Researcher: The target is the ribonuclease P protein component from Cytophagales.

Target sequence: MGFSLKKHEILRSKKSIQELFENGSSFFLYPFKTFYLPNTGETCTQVLFTVPKKYFKKAVDRNLVRRRMREAYRLNKNALNSAQNESLSLSIALIYISKSKLSFNEIDDKLKQVIVRLNKVQS

Starting minibinder: DDEEDEDDEDDEDEFEFEFMSENDEFENDEDIIFYIIYAIDIVIDKLAERGLDKKLEKKMKKIKKKLEGKGVSNDEFKEFLRLVKIVLQELKKQ

This is the structural model for those sequences.
């Protein structure tokens, strides 16, 4: 399994993030509000992992959840069609909306469902 | 390898992601309820922060309480979501 999550796979560009939120499609699959948009001119799928401050005031809690999200994505990205085929490349935002600090296994299970949904929207 | 500073999220430029995508899809009714409640909590925070109309704040709290109870129909969910989206959009303009 390819576990590396490289720097160029992380969505960081302010312009790209704004474009994603303004023009992207979205769905909510608890705990993830997911935005996605085909990325014009990009060579790979890029993902933003965000944990809003609303329910988690402590940075340590937000960082823990974000790390779990990154780990789950890293372990499952081989199942994501857009990550395997540059002609399908997406900009993706995964926004964690929950009062609960979900375990890695819970996040992993839900992220797998998000990946299935992302694959369906491209077929 | 994880020596990257855990401060990334604080420096990612605060942005309010839009609840109000016209293309929002939901997997099930529990997700819809949770999403509306989250949006209401955001509205309540914004009303309290700005010191705005307490009557509207009270209305939002009533809707939240109904959503946390039982017997809310799908039509009621959709109407509450529509109302919450309108209020949140108006608060963004102010």
């Amino acid at each position: 399994m390819g576990f590396s999550l490289k720097k160029h796979e992380i969505l960081r560009s302010k312009k790209s993030i704004q474009e994603l939120f303004e023009n992207g499609s979205s769905f909510f699959l608890y705990p993830f509000k997911t935005f996605y948009l085909p990325n014009t001119g990009e060579t790979c799928t890029q993902v933003l992992f965000t944990v809003p401050k609303k329910y988690f005031k402590k940075a340590v809690d937000r960082n823990l959840v974000r790390r779990r999200m990154r780990e789950a994505y890293r372990l499952n990205k081989n199942a994501l069609n857009s990550a395997q085929n540059e002609s399908l490349s997406l900009s993706i935002a995964l926004i964690y909306i929950s009062k609960s600090k979900l375990s890695f296994n819970e996040i992993d299970d839900k992220l797998k469902q998000v990946i299935v949904r992302l694959n369906k929207v491209q077929s | 390898d994880d020596e990257e500073d855990e401060d990334d999220e604080d420096d990612e430029d605060e942005f309010e992601f839009e609840f109000m995508s016209e293309n929002d899809e939901f997997e099930n009714d529990e997700d819809i309820i949770f999403y509306i409640i989250y949006a209401i909590d955001i509205v309540i925070d914004k009303l309290a922060e700005r010191g705005l109309d307490k009557k509207l704040e009270k209305k939002m709290k009533k809707i939240k309480k109904k959503l946390e109870g039982k017997g809310v129909s799908n039509d009621e969910f959709k109407e509450f979501l529509r109302l919450v989206k309108i209020v949140l959009q108006e608060l963004k303009k102010q």

All structures and binding effects here are computed predictions, not measurements.

The first trial makes E12→I and D13→P in a binder loop. Can they be regarded as beneficial for predicted binding?

Modeller: No, they look inconsequential. Both remove a negative charge, and proline restricts the backbone, but neither the start nor the variant has a reliable placement on the target. The start remains the best design so far.

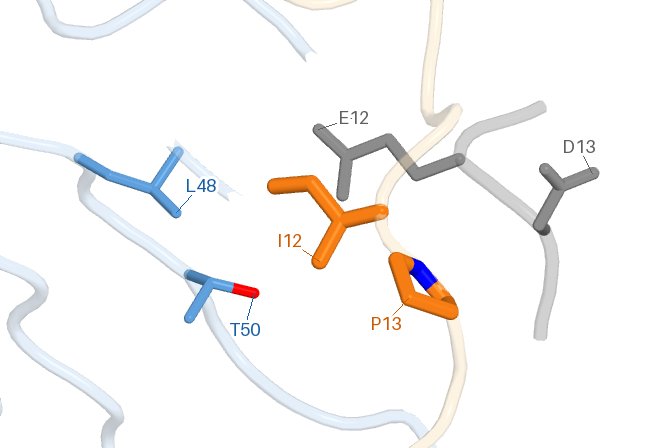
E12→I and D13→P near target L48 and T50, with old side chains gray, new ones orange and target residues blue. Here and below, any dashes link polar atoms that lie close in one sampled model; the text goes by what most predictions agree on, which may be fewer bonds.

Researcher: Is predicted binding preserved, improved or reduced by F15→W in helix 2 with D31→W and D41→W in helix 3?

Modeller: Reduced. Tryptophan adds bulk at each site and displaces two acids, but without a dependable pose I cannot tie the loss to any contact.

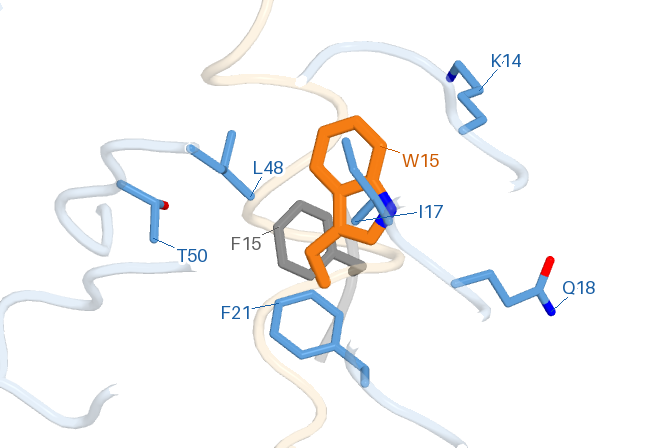
F15→W with target I17, F21, L48 and T50.

Researcher: Up, down or flat: what is predicted for D24→H in a loop with Y38→M and I42→E in helix 3?

Modeller: Down. Helix 3 gives up an aromatic ring and trades a hydrophobic side chain for an acid, while the loop loses an acid. The placement stays uncertain, and so does the cause.

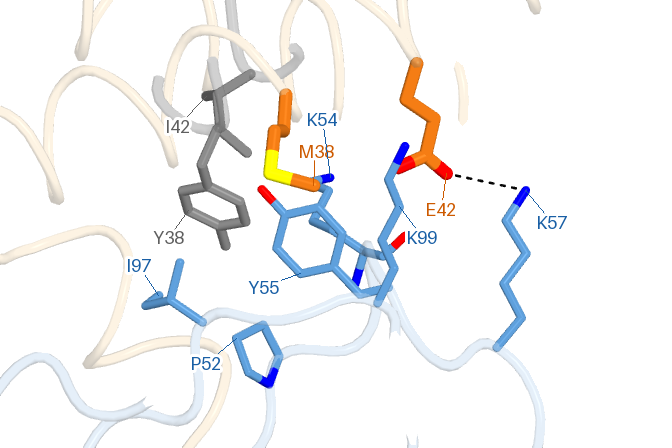
Y38→M and I42→E with target K54, Y55 and I97.

Researcher: Are E4→W in the opening loop and E6→W and E9→Y in helix 1 expected to help?

Modeller: No, they make little difference. Exchanging these acids for aromatics offers more surface to bury, yet no convincing binding mode emerges.

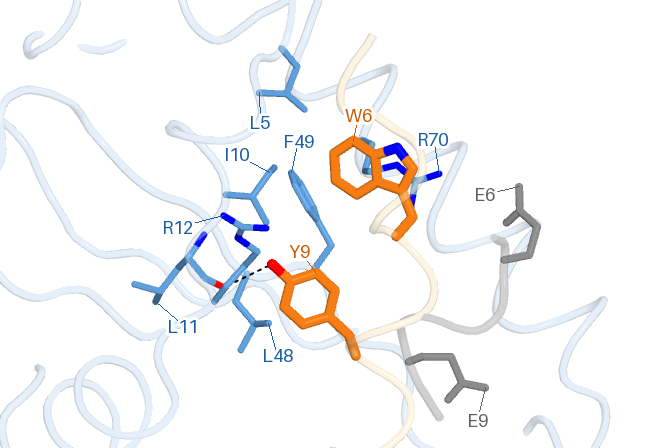
E6→W and E9→Y with target L11, R12, F49 and R70.

Researcher: Do D10→P in helix 1, E27→K in a loop and Y35→L in helix 3 preserve, improve or reduce modelled binding?

Modeller: They reduce it. Proline can disrupt a helix, lysine reverses a charge, and leucine lacks tyrosine's ring and hydroxyl. Any could matter, as the pose is unresolved.

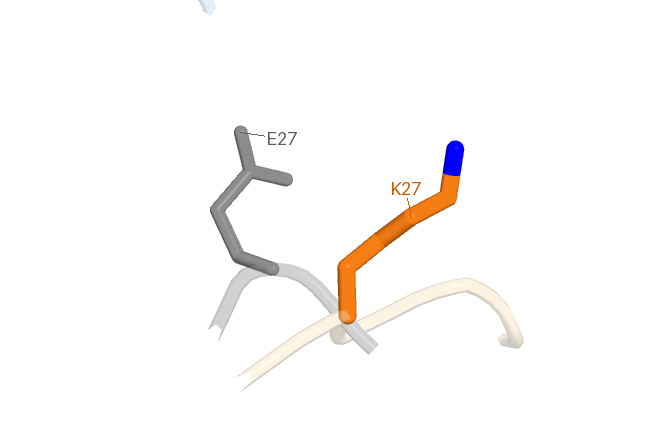
E27→K, with the old binder overlaid on the new pose and no target residue close enough to draw.

Researcher: Up, down or flat for the loop substitutions D2→E and F26→M, plus D41→P in helix 3?

Modeller: Down, by prediction. A mid-helix proline removes a backbone hydrogen bond and is a plausible cause, though there are no trustworthy contacts to check that against.

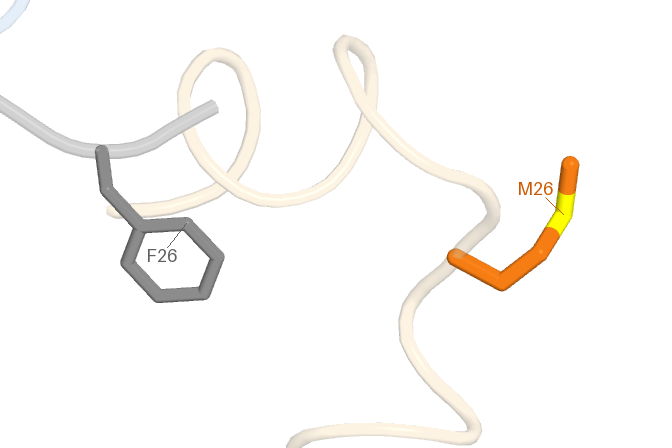
F26→M, with the old binder overlaid on the new pose and no target residue within drawing range.

Researcher: Can the loop substitutions N23→Q and E25→D be regarded as beneficial?

Modeller: No, their predicted effect is negligible, although this variant does take a definable position. Binder Q23 grazes target S25 and S26, and D25 lies against target R117 in a salt bridge. We keep the starting design.

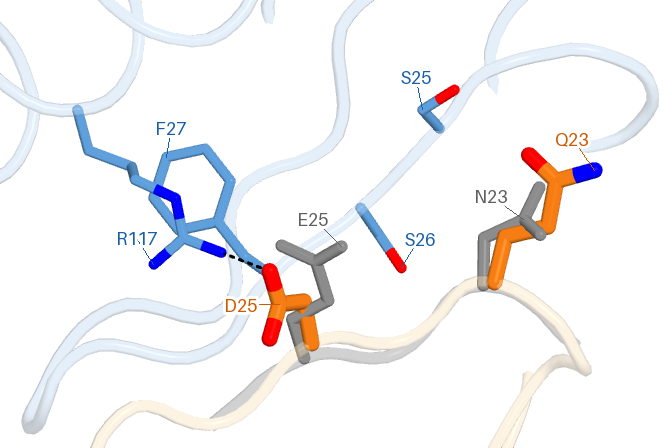
N23→Q and E25→D with target S25, S26, F27 and R117.

Researcher: Is predicted binding preserved, improved or reduced following E12→Q in a loop with E18→L and F19→M in helix 2?

Modeller: Improved, and this becomes the best design so far. The binder now has a credible pose, yet none of the new residues holds a steady target contact. Removing two acids from a very acidic stretch may help it settle, but that is an inference about the group.

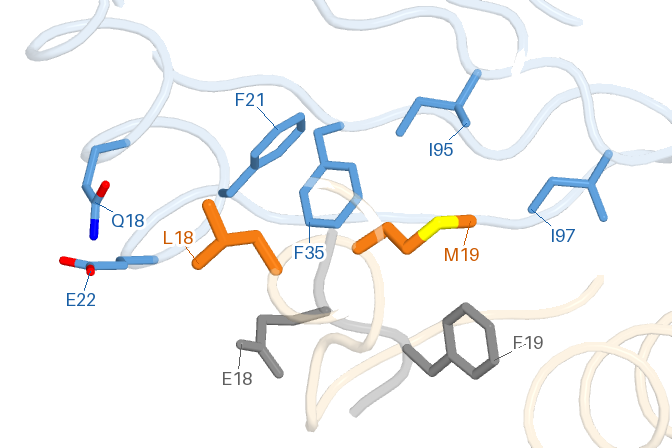
E18→L and F19→M with target F21, E22, F35 and I95.

Researcher: On that new background, do the loop substitutions S21→A and D24→V, with N74→S in helix 5, send binding up, down or flat?

Modeller: The prediction is flat. Binder D24 has a hydrogen bond to target S26 and a salt bridge with K33, whereas valine rests against target F27, F28 and K33. Nonpolar contact may offset the lost polar bonds. Binder position 21 touches the target only lightly either way, and 74 has no steady contact.

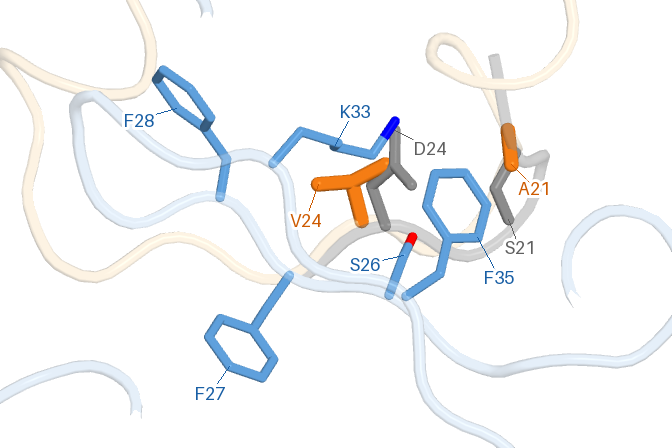
S21→A and D24→V with target S26, F27, F28 and K33.

Researcher: Are D11→E in a loop and D31→E and D41→N in helix 3 predicted to be beneficial?

Modeller: No, they are detrimental, and the pose becomes unreliable. Binder D11 only brushes target K14, but D31 sits against target F28 and Y30 and hydrogen-bonds to the Y30 backbone. Binder D41 meets target K54 and hydrogen-bonds to Y55. These sites may depend on aspartate's short reach and charge, so even conservative substitutions could disturb them.

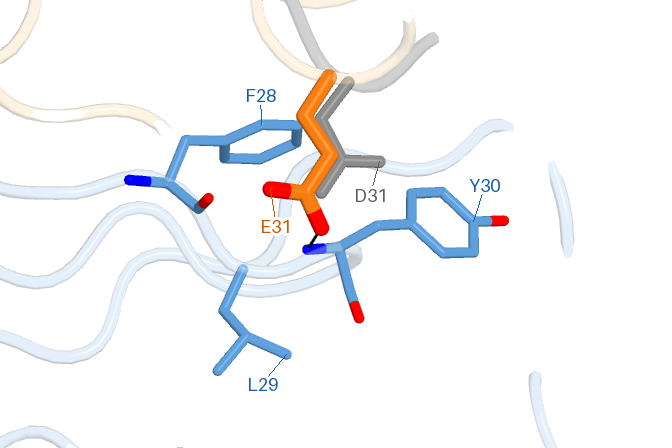
D31→E with target F28, L29 and Y30.

Researcher: Is binding preserved, improved or reduced with M19→D in helix 2 and E27→L in a loop?

Modeller: Greatly reduced in the prediction, with no dependable placement left. Binder M19 has no steady contact, while E27 forms a salt bridge with target R117 that leucine cannot make. That loss is the likelier cause, though aspartate is also a poor helix former.

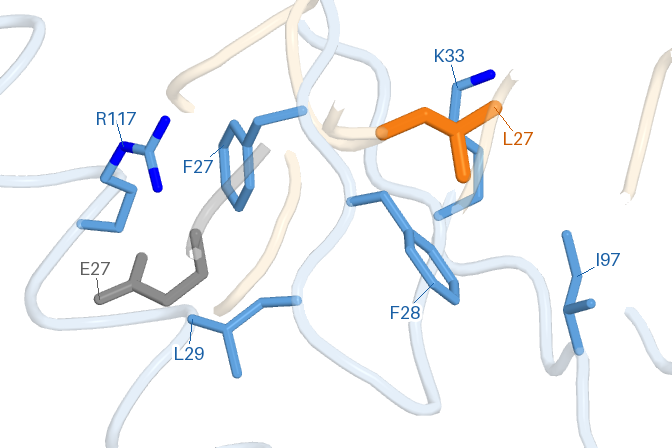
E27→L overlaid on the earlier pose, with target F27, L29 and R117.

Researcher: Up, down or flat for Q12→H and N23→S in loops, with M19→F in helix 2?

Modeller: Flat, as modelled. Binder positions 12 and 19 still lack steady contacts, and 23 still skims target S26. A salt bridge appears between binder D11 and target K53 without a net gain. Since phenylalanine returns at no evident cost, M19 seems inessential to the earlier improvement.

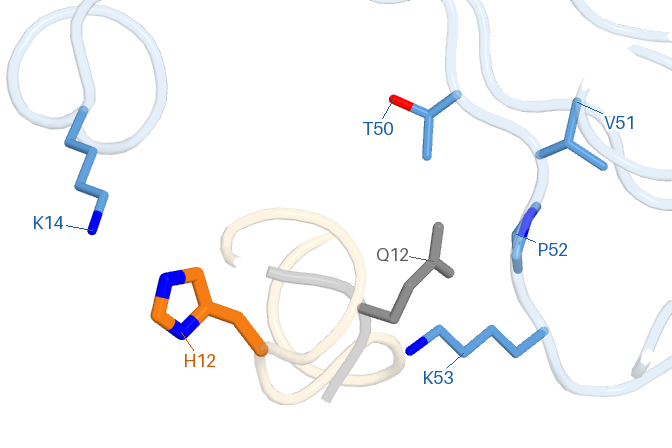
Q12→H with target K14, T50, P52 and K53.

Researcher: Can F34→Y, Y38→Q and D45→R, all in helix 3, be expected to help?

Modeller: No, they are predicted to hurt, and the pose turns uncertain. Binder F34 nestles against target F28, Y30, I97 and S98, and Y38 against target K54, Y55 and I97. The substitutions make that face more polar. Arginine also puts a positive charge where binder D45 pairs with target K54. All could contribute.

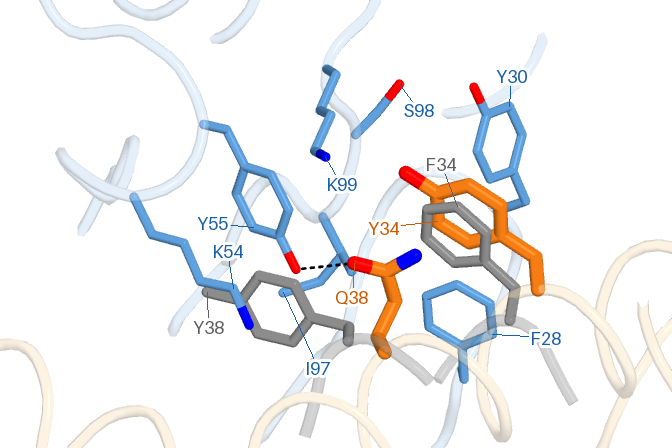
F34→Y and Y38→Q with target F28, Y30, K54, Y55 and I97.

Researcher: Do E16→Q in helix 2, E27→L in the loop and Y38→K in helix 3 preserve, improve or reduce predicted binding?

Modeller: They reduce it sharply, leaving no reliable pose. Binder E16 has no steady contact, but the E27 bridge to target R117 is again removed. Lysine also replaces the Y38 ring beside target K54, where it could be repelled.

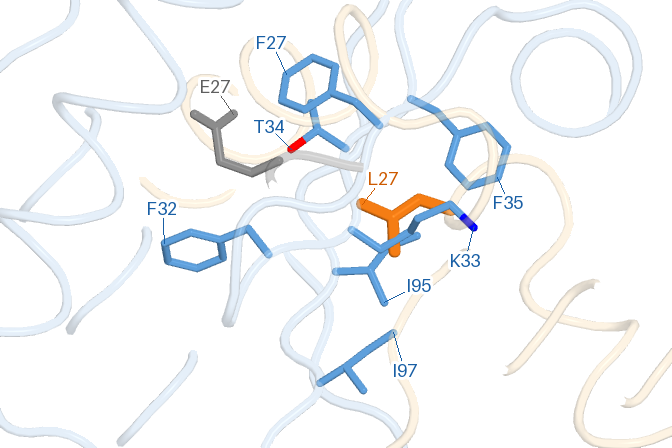
E27→L overlaid on the earlier pose, with target F27, K33 and F35.

Researcher: And E16→Q with Y38→M: up, down or flat?

Modeller: Predicted down, though less steeply, and the placement is again doubtful. Methionine is hydrophobic but may not replace a flat ring against target K54, Y55 and I97. Every variant lacking binder Y38 has fared worse, which suggests the ring matters, although that substitution never comes alone.

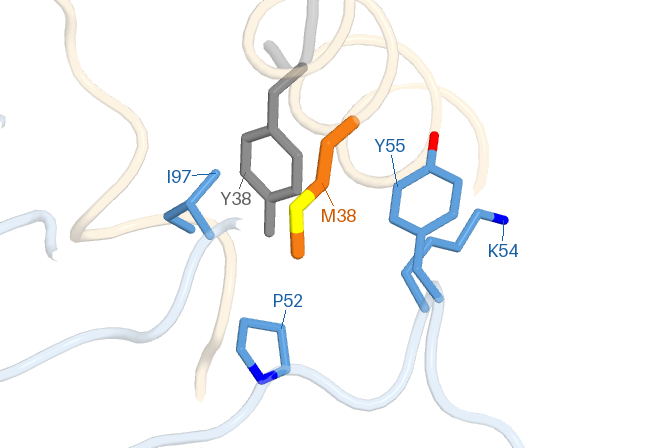
Y38→M with target P52, K54, Y55 and I97.

Researcher: Are M19→E in helix 2 and E25→D in the loop beneficial in the model?

Modeller: No, they are inconsequential. Binder D25 keeps both the backbone hydrogen bond to target F28 and the salt bridge with R117, so either acid seems to serve. The pose shifts, binder E19 meets target F35, and binder Y35 loses its hydrogen bond to target K33. Tolerance of an acid at 19 points further toward E27→L as the problem in the M19→D variant.

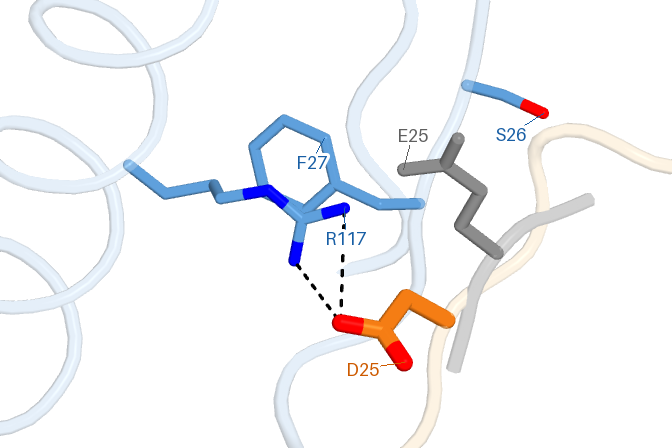
E25→D with target S26, F27 and R117.

Researcher: Is predicted binding preserved, improved or reduced by E22→Q and D24→V in the loop with F34→I in helix 3?

Modeller: Greatly improved, making this the best design so far. Binder V24 trades aspartate's polar bonds for contact with target F27 and F28. Binder I34 keeps contact with target F28 and Y30 but leaves I97 and S98, while position 22 has no steady partner before or after. The pose shifts: binder S21 now hydrogen-bonds to target K33, and binder K64 nears the like charge of target K99.

The branched side chains may fit this aromatic patch better. However, D24→V also appears in an earlier neutral trial, so the credit stays with the combination.

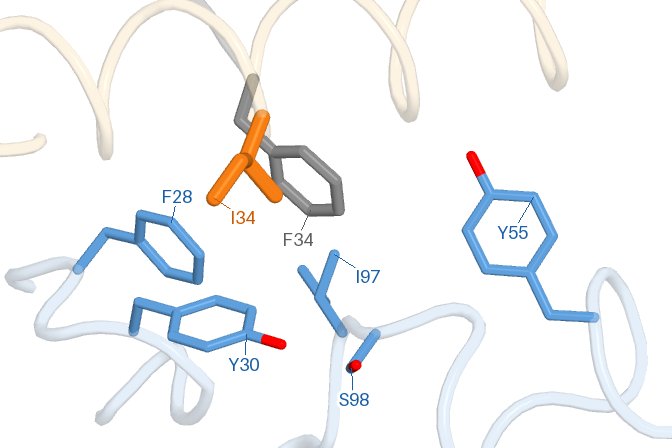
F34→I with target F28, Y30, I97 and S98.

Researcher: Building on that, is the prediction up, down or flat for F77→L and F80→Y in helix 5?

Modeller: Up by a large margin, and both are carried forward. Neither position has a steady target contact, old or new. Elsewhere, binder D41 comes to rest against target Y55, and binder Y35 leaves target I97. Altered packing within the binder might reposition helix 3, but the contacts do not explain a gain this large.

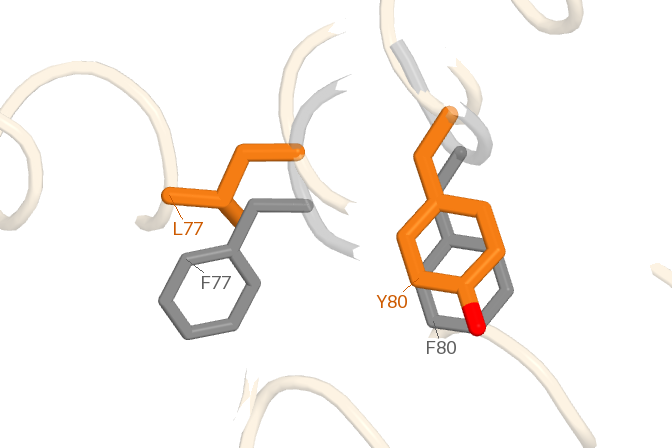
F77→L and F80→Y, with no target residue near enough to draw.

Researcher: Can E9→W in helix 1, E25→I in the loop and D41→W in helix 3 be regarded as beneficial?

Modeller: No, they are predicted to be detrimental. Binder W9 gains a hydrophobic site among target I17, F21, L48 and T50. But I25, while keeping its backbone bonds to target S26 and F28, loses the R117 salt bridge and the F27 contact. Binder W41 still touches target K54 and Y55 without aspartate's hydrogen bonds.

The pose shifts too. Binder E3 and E4 gain bonds to target N63, while binder Q12 leaves target F21 and binder E14 leaves target P52 and K53. The lost interactions appear to outweigh the new ones.

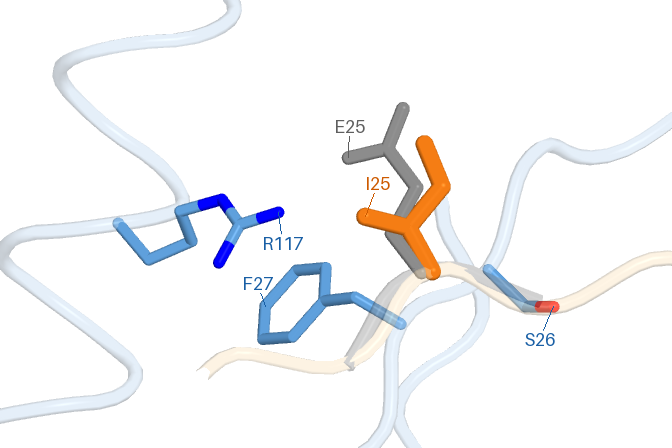
E25→I with target S26, F27 and R117.

Researcher: Which design is best overall?

Modeller: The one carrying E12→Q, E18→L, F19→M, E22→Q, D24→V, F34→I, F77→L and F80→Y. Its predicted binding is far better than the start's, and its modelled interface is confident.

Final sequence: DDEEDEDDEDDQDEFEFLMMSQNVEFENDEDIIIYIIYAIDIVIDKLAERGLDKKLEKKMKKIKKKLEGKGVSNDELKEYLRLVKIVLQELKKQ

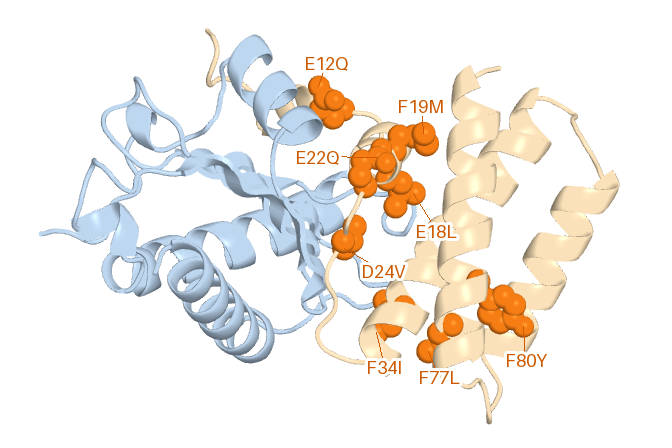
The final complex, with the target pale blue, the binder pale orange and side chains that differ from the start as orange spheres.

Researcher: What does this target want from a binder?

Modeller: The predictions favor acids facing its basic residues, around a nonpolar center. Binder E25 and E27 pair with target R117, and aspartate also seems acceptable at 25. Binder D45 pairs with target K54, while D31 and D41 hydrogen-bond to the target's Y30 backbone and Y55. Binder E3 pairs with target K7, and E6 with target R66 and R70, though those positions are little explored.

In the center, the favored arrangement has binder V24, F26, I34 and Y35 around target F28, binder F17 and M20 against target F21, and an aromatic ring at binder 38 against target K54, Y55 and I97. The backbone of binder E25 bonds to the target strand at S26 and F28.

The predictions argue against removing the acids at binder 25 and 27, replacing D31, D41 or Y38, putting positive charge beside target K54, or adding proline within helices. Extra tryptophans bring no predicted gain, whereas changes away from the interface, as at 77 and 80, can bring a large one. Because every trial combines substitutions, these preferences for individual positions remain inferences.